Biochemist: The target is a putative PIN-family toxin component of a toxin-antitoxin system from Betaproteobacteria: MTSLKRVIDTNILISAALSSQGAPAKLVQSALAQHRLVFSQATFDELRTRIYRPQFDRYISLEDRERLLRDFSACAIWVESGEPGQYCRDRDDDHFIEAALKAPAHCLVSGDKDLLEAPEVLGLRIVSVHQALDLLAND

The starting nanobody, numbered sequentially along its chain, is: EVQLVESGGGLVQPGRSLTLSCAASGSIFSGGAMGWYRQAPGKQRELVAAIIVKLIIYADSVKGRFTISRDNAKNSIYLQMNSLRPEDTALYYCARPNYDEPNKFYWGQGTQVTVSS

Folding the sequences together gives this model.
């Protein structure tokens, strides 16, 4: 079977790191286990910046954050960041869309309602965590 | 560089248990990702279980029967395999990412598990 690439938004990746039992963890486990998680430098840098915010100090030690970043970067498929471009909508989300198009990814997984409600852009499927898990079940 | 040595395989009857061990040595850091994969004859290598930071991952086919664990002081992981079935027959490999080359992995030589009457 061909491996299906996924770009997963930062908050979902952090949610998976905070709790091993929820839907975010299940999705991230599947993506890592099958070598389907995609990063660009821009999307990875957002993860790095966000996971070191003080609000996570009570839940994830600095050492565990370093290990998480190291392991995720090593297990992921990397795409090159390109010019910001013709698919930019919300500047904060442009990097995720860019990475997903360049991979190309099967889908972009996001919890952002604005992205989920947007029409399909350039053939890119944008889905929630639960929708992404449903796609795995129908394979 | 990095060497991974698996042990604990063997021939067992269905319903029995085995424990696999994998020791990592060389240029490694404590707490890095490690996992177990298996390959049956004529099939592709597939994930069995892995530990990545706080995430423990199991293939659906082994959930509830297999348990992965880690001893960081010995740079080792273990796979406790209970309720073994003939379809678990495979060459079991230990794996660890190559942190210098994304999406590349170090692999051990494998240990054979055969489940047969």
């Amino acid at each position: 079977m061909t491996s299906l690439k996924r770009v997963i938004d930062t908050n979902i990746l952090i949610s998976a790191a905070l709790s091993s039992q929820g839907a975010p963890a299940k999705l991230v486990q599947s993506a890592l286990a099958q070598h389907r998680l995609v990063f660009s430098q821009a999307t990875f840098d957002e993860l790095r910046t966000r996971i070191y915010r003080p609000q996570f100090d009570r839940y994830i030690s600095l050492e565990d954050r370093e290990r998480l970043l190291r392991d995720f970067s090593a297990c992921a498929i990397w795409v090159e960041s390109g010019e910001p471009g013709q698919y930019c909508r919300d500047r904060d989300d442009d990097h995720f869309i860019e990475a997903a198009l360049k991979a190309p990814a099967h889908c972009l997984v996001s919890g952002d309602k604005d992205l989920l409600e947007a029409p399909e852009v350039l053939g890119l499927r944008i889905v929630s965590v639960h929708q992404a898990l449903d796609l795995l079940a129908n394979d | 560089e990095v060497q991974l040595v698996e042990s604990g395989g063997g021939l067992v009857q269905p319903g029995r248990s085995l424990t696999l061990s994998c020791a990592a040595s060389g240029s490694i850091f404590s707490g890095g990702a490690m996992g177990w994969y298996r390959q049956a004859p004529g099939k592709q290598r597939e994930l069995v279980a892995a530990i990545i930071v706080k995430l423990i991952i199991y293939a659906d086919s082994v959930k509830g029967r297999f348990t992965i664990s880690r001893d960081n002081a010995k740079n080792s992981i273990y796979l406790q395999m209970n309720s073994l079935r003939p379809e678990d027959t495979a060459l079991y490999y230990c794996a660890r990412p190559n942190y210098d080359e994304p999406n590349k992995f170090y692999w051990g030589q494998g240990t054979q598990v055969t489940v047969s009457s």

Structural biologist: All structures and changes in binding here are computed predictions, not measurements.

Biochemist: What does V53→N in the binder's CDR2 do?

Structural biologist: It is predicted to be advantageous. Valine lies against target R67, L68 and D71. Asparagine gives up R67, keeps the other two and adds a backbone hydrogen bond to D71. Elsewhere, binder Y37 hydrogen-bonds to the backbone of target A33, binder I52 touches that same alanine, and binder L55 reaches target S20, while the binder's own A33 leaves target D71. A polar side chain may suit these charged neighbours, though the gain could also come from the binder settling differently. This mutant becomes the reference.

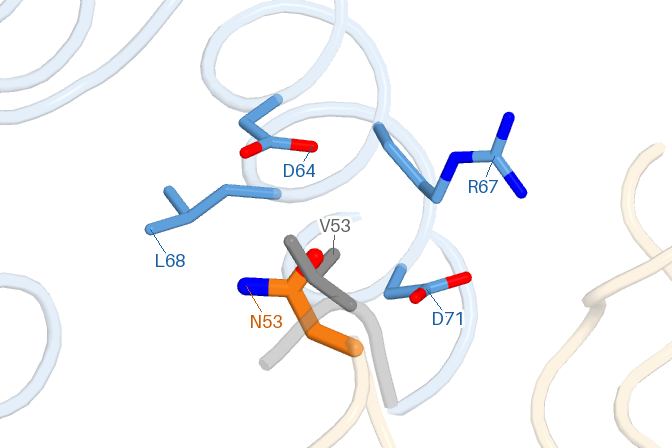
V53→N, with the old side chain in gray, the new one in orange, and target D64, R67, L68 and D71 in blue. The close-ups each come from a single predicted structure, whose polar contacts are dashed; a bond that most other predictions lack is treated as absent in the text.

Biochemist: What about F29→S in CDR1?

Structural biologist: The modelled interface deteriorates sharply. The phenylalanine rests against target R70, and with serine the binder has no reliable predicted placement. An aromatic ring offers a broad surface to arginine's long side chain, which a small hydroxyl group probably cannot replace. F29 stays.

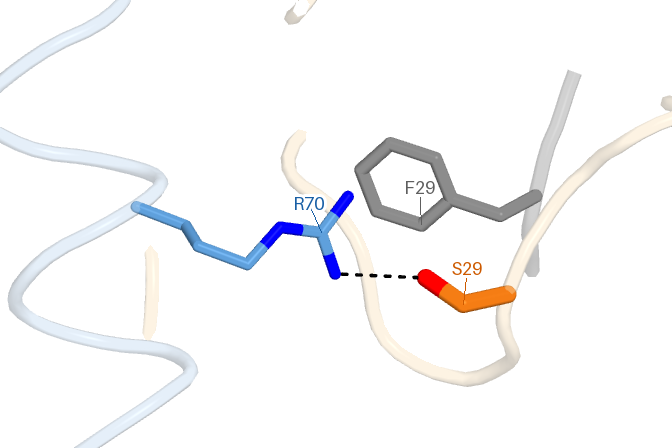
F29→S beside target R70.

Biochemist: How does P102→F in CDR3 fare?

Structural biologist: The modelled interface improves. Both residues contact target W78, but phenylalanine plausibly makes a fuller partner for the tryptophan ring. Binder Q44 also meets target M1 and hydrogen-bonds to its backbone, and binder L47 reaches target Q34, while binder N103 loses touch with target I77. The reference now carries N53 and F102.

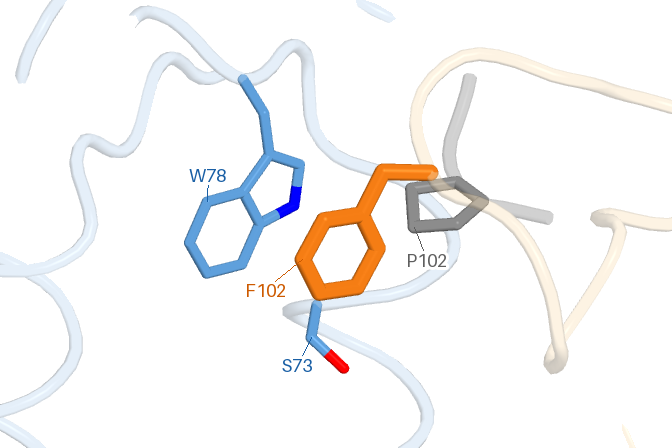
P102→F with target S73 and W78.

Biochemist: And K54→D in CDR2?

Structural biologist: That is predicted to be severely damaging. The lysine lies along target R67, placing two positive charges close together, so aspartate might seem a natural fit. Yet no dependable bound arrangement emerges, and that charge pairing does not explain why. Lysine's length may matter, or its charge may be useful to another neighbour. The reference keeps K54.

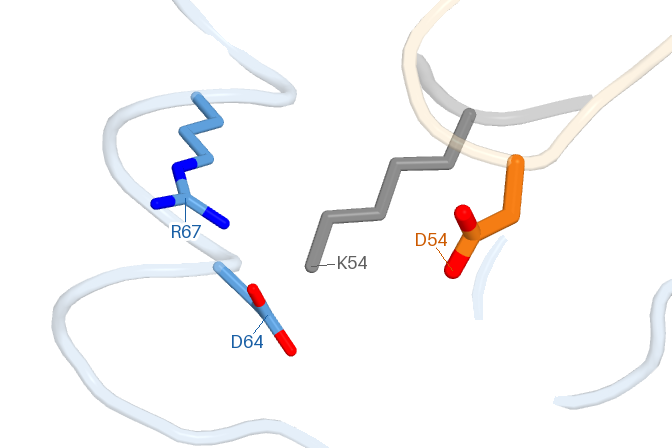
K54→D laid onto the earlier design's pose, with target D64 and R67.

Biochemist: What happens with F29→S now that F102 is present?

Structural biologist: Again the modelled interface deteriorates badly. The ring that leans on target R70 is gone, and the binder's position becomes uncertain. The gain in CDR3 apparently cannot cover for this loss in CDR1, so the substitution is dropped.

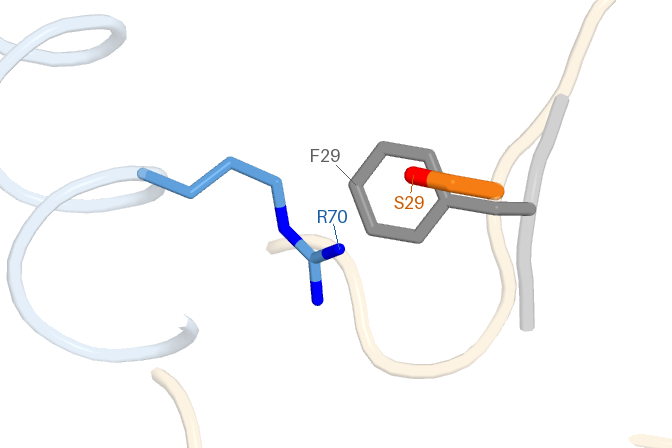
F29→S overlaid on the earlier design's pose, next to target R70.

Biochemist: What comes of P97→V in CDR3?

Structural biologist: It is predicted to be highly damaging. Proline nestles against target A74 and C75, whereas the valine mutant cannot be placed with confidence. Valine is also small and nonpolar, so hydrophobicity alone seems insufficient. Proline's ring restricts the backbone and may hold the loop in a shape that fits this part of the helix. P97 remains.

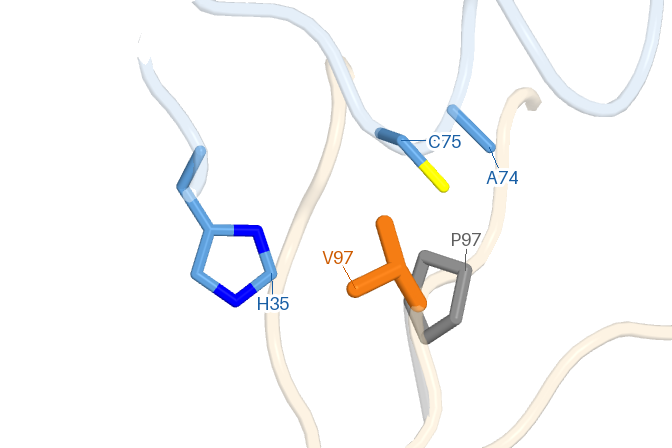
P97→V on the earlier design's pose, with target H35, A74 and C75.

Biochemist: How about F29→A?

Structural biologist: The modelled interface deteriorates greatly. Alanine removes the ring that meets target R70, and no convincing complex results. Since a small nonpolar residue fares like a small polar one, the likely problem is the missing ring rather than serine's hydroxyl. The reference is unchanged.

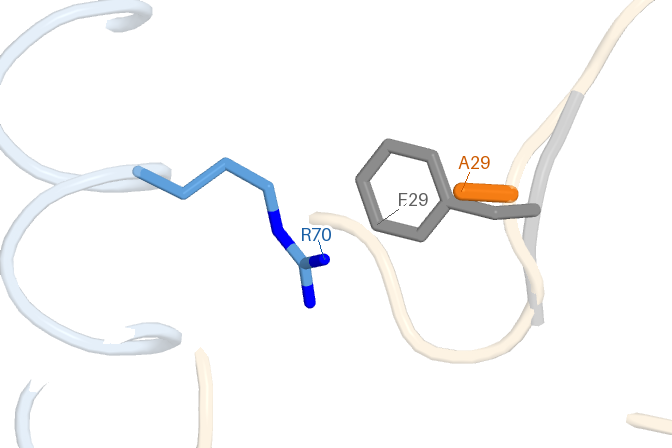
F29→A superimposed on the earlier design's pose, beside target R70.

Biochemist: What is the effect of I52→N in CDR2?

Structural biologist: It is predicted to be strongly damaging. Isoleucine sits among target L32, A33 and C75 and makes a backbone hydrogen bond to target Q29. With asparagine, the binding geometry is unresolved. That patch is nonpolar, and an amide buried there would probably shed water without finding replacement hydrogen bonds. Asparagine is thus favored at binder position 53 but not next door, and I52 is retained.

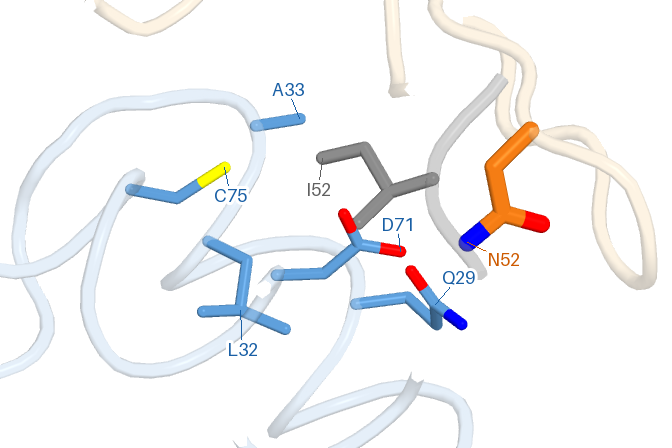
I52→N on the earlier design's pose, among target Q29, L32, A33, D71 and C75.

Biochemist: And F102→V in CDR3?

Structural biologist: The modelled interface deteriorates steeply. Phenylalanine lies against target W78, while valine leaves the binder without a trustworthy position. Lost aromatic contact may contribute, but proline also supported a modelled complex here, so valine's branching close to the backbone may be an additional problem. F102 stays.

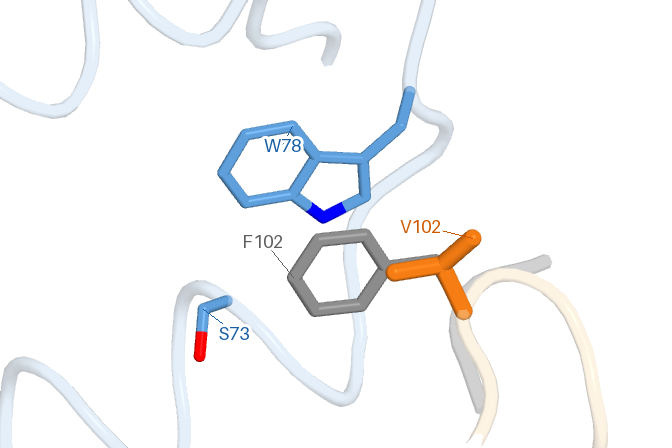
F102→V with target S73 and W78.

Biochemist: What does the neighbouring substitution N103→G do?

Structural biologist: It is predicted to be advantageous. Asparagine touches target W78 and hydrogen-bonds to its backbone. Glycine trades those contacts for a backbone-to-backbone hydrogen bond with target A74, which this position also made in the starting design. Binder F102 gains contact with A74 too, although binder Q44 loses its hydrogen bond to target M1. Having no side chain may let the loop settle closer to the helix. G103 joins N53 and F102 in the reference.

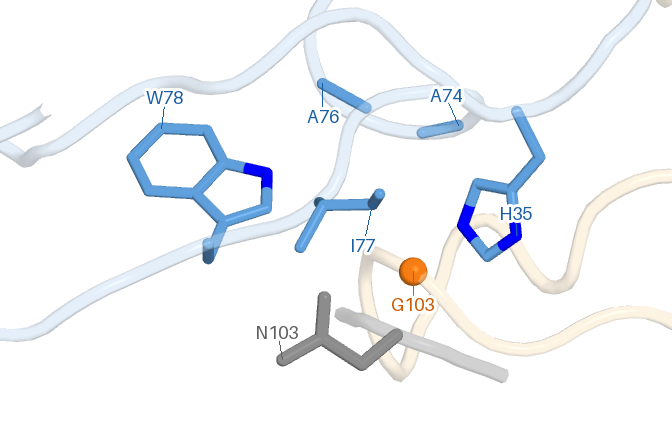
N103→G with target H35, A74, A76, I77 and W78.

Biochemist: How does G103→R compare with that?

Structural biologist: The modelled interface deteriorates severely. Glycine's backbone bonds to target A74, but the arginine mutant has no credible docked arrangement. A long, charged side chain may be hard to accommodate where the two backbones approach each other. Glycine is kept.

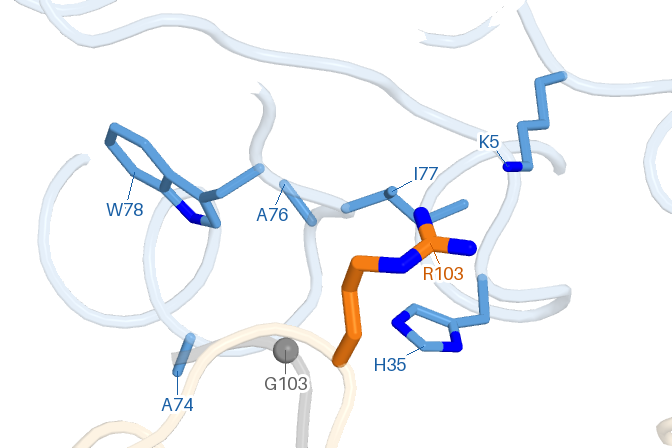
G103→R laid onto the earlier design's pose, with target K5, H35, A74, A76, I77 and W78.

Biochemist: What about Y99→L, also in CDR3?

Structural biologist: That is predicted to be very damaging. Tyrosine does two jobs, resting against target R70 and A74 and hydrogen-bonding to target D71. With leucine, the model cannot settle on a complex. Leucine has neither the flat ring nor the hydroxyl, and this mutant cannot tell us which loss matters more. Y99 remains.

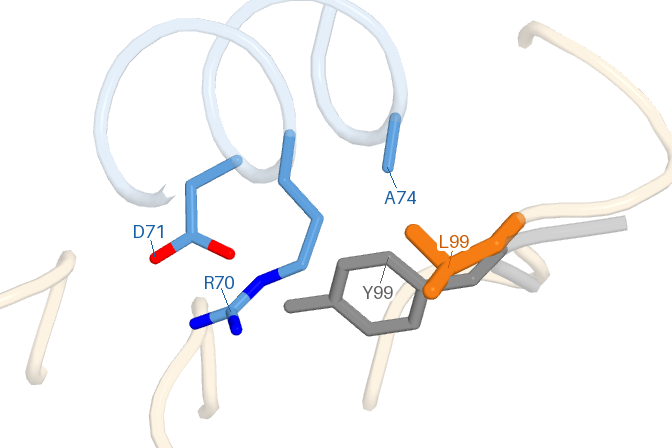
Y99→L overlaid on the earlier design's pose, with target R70, D71 and A74.

Biochemist: And G103→D?

Structural biologist: The modelled interface deteriorates drastically. In place of glycine's backbone bond to target A74, there is no well-defined binding mode. Both charges now fare poorly here, while neutral asparagine was accommodated, so the cost of burying a charge may add to that of crowding. The reference keeps G103.

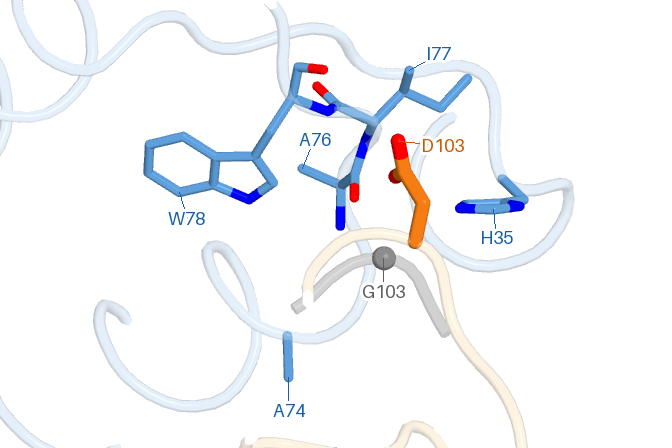
G103→D on the earlier design's pose, with target H35, A74, A76, I77 and W78.

Biochemist: What happens with N98→S in CDR3?

Structural biologist: It is predicted to be damaging, though less so than the other setbacks. Asparagine and serine both only graze target A74. The losses lie elsewhere: binder L55 no longer rests against target Q29, and binder G103 loses its backbone bond to A74. N98 may therefore help indirectly by supporting the loop's shape, and it stays.

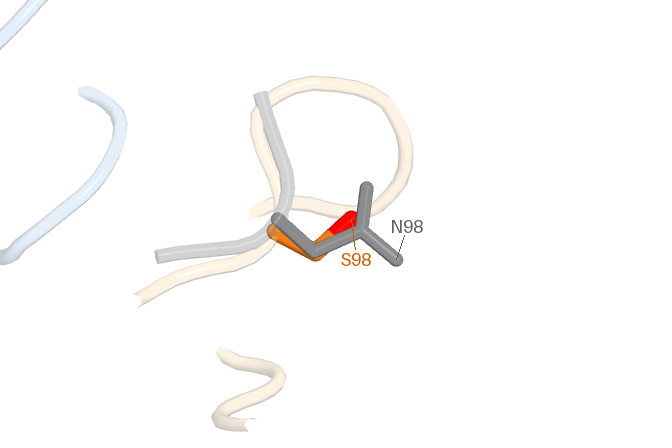
N98→S, with no target residue close enough to be drawn.

Biochemist: How does F102→I fare?

Structural biologist: The modelled interface deteriorates by a wide margin. Phenylalanine now spans target S73, A74 and W78, whereas the isoleucine mutant cannot be positioned reliably. Like valine, isoleucine is hydrophobic but branches next to the backbone, which suggests that shape matters here. F102 is retained.

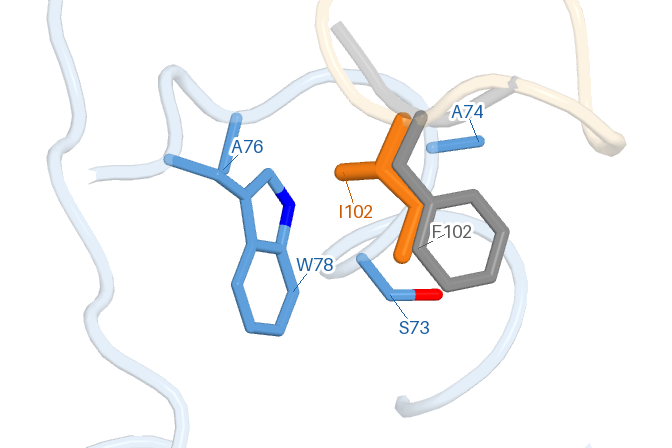
F102→I superimposed on the earlier design's pose, with target S73, A74, A76 and W78.

Biochemist: Which design comes out best overall?

Structural biologist: The one combining V53→N, P102→F and N103→G. It is predicted to be far better than the start, with a confidently modelled interface: EVQLVESGGGLVQPGRSLTLSCAASGSIFSGGAMGWYRQAPGKQRELVAAIINKLIIYADSVKGRFTISRDNAKNSIYLQMNSLRPEDTALYYCARPNYDEFGKFYWGQGTQVTVSS

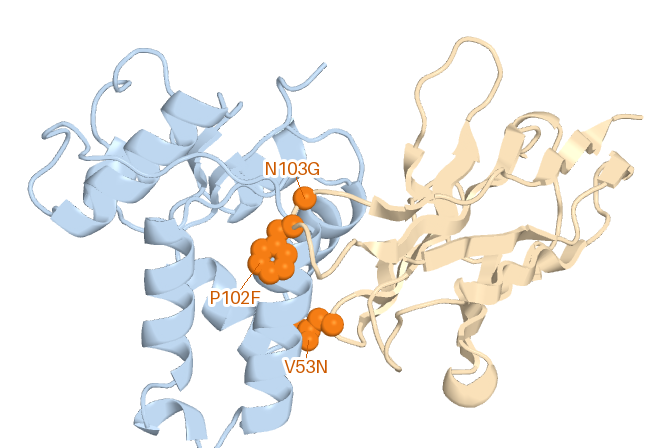
The whole final complex, with the target in pale blue, the binder in pale orange and the side chains that differ from the start as orange spheres.

Biochemist: So what does this target want from a binder?

Structural biologist: The predictions favor aromatic residues along the target's stretch from R70 to W78: binder F29 against R70, Y99 against R70 and A74 with a hydrogen bond to D71, and F102 against S73, A74 and W78. They favor nonpolar I52 on the patch formed by target L32, A33 and C75, followed by asparagine at binder position 53 and lysine at 54. In the final model that lysine forms a salt bridge with target D64, which may explain why aspartate fares poorly despite the nearby R67.

In CDR3, they also favor residues that appear to shape the loop: P97, N98 and a glycine at 103 whose backbone bonds to target A74. They argue against small residues at binder position 29, a polar amide at 52, charge reversal at 54, valine at 97, serine at 98, leucine at 99, valine or isoleucine at 102, and either charge at 103.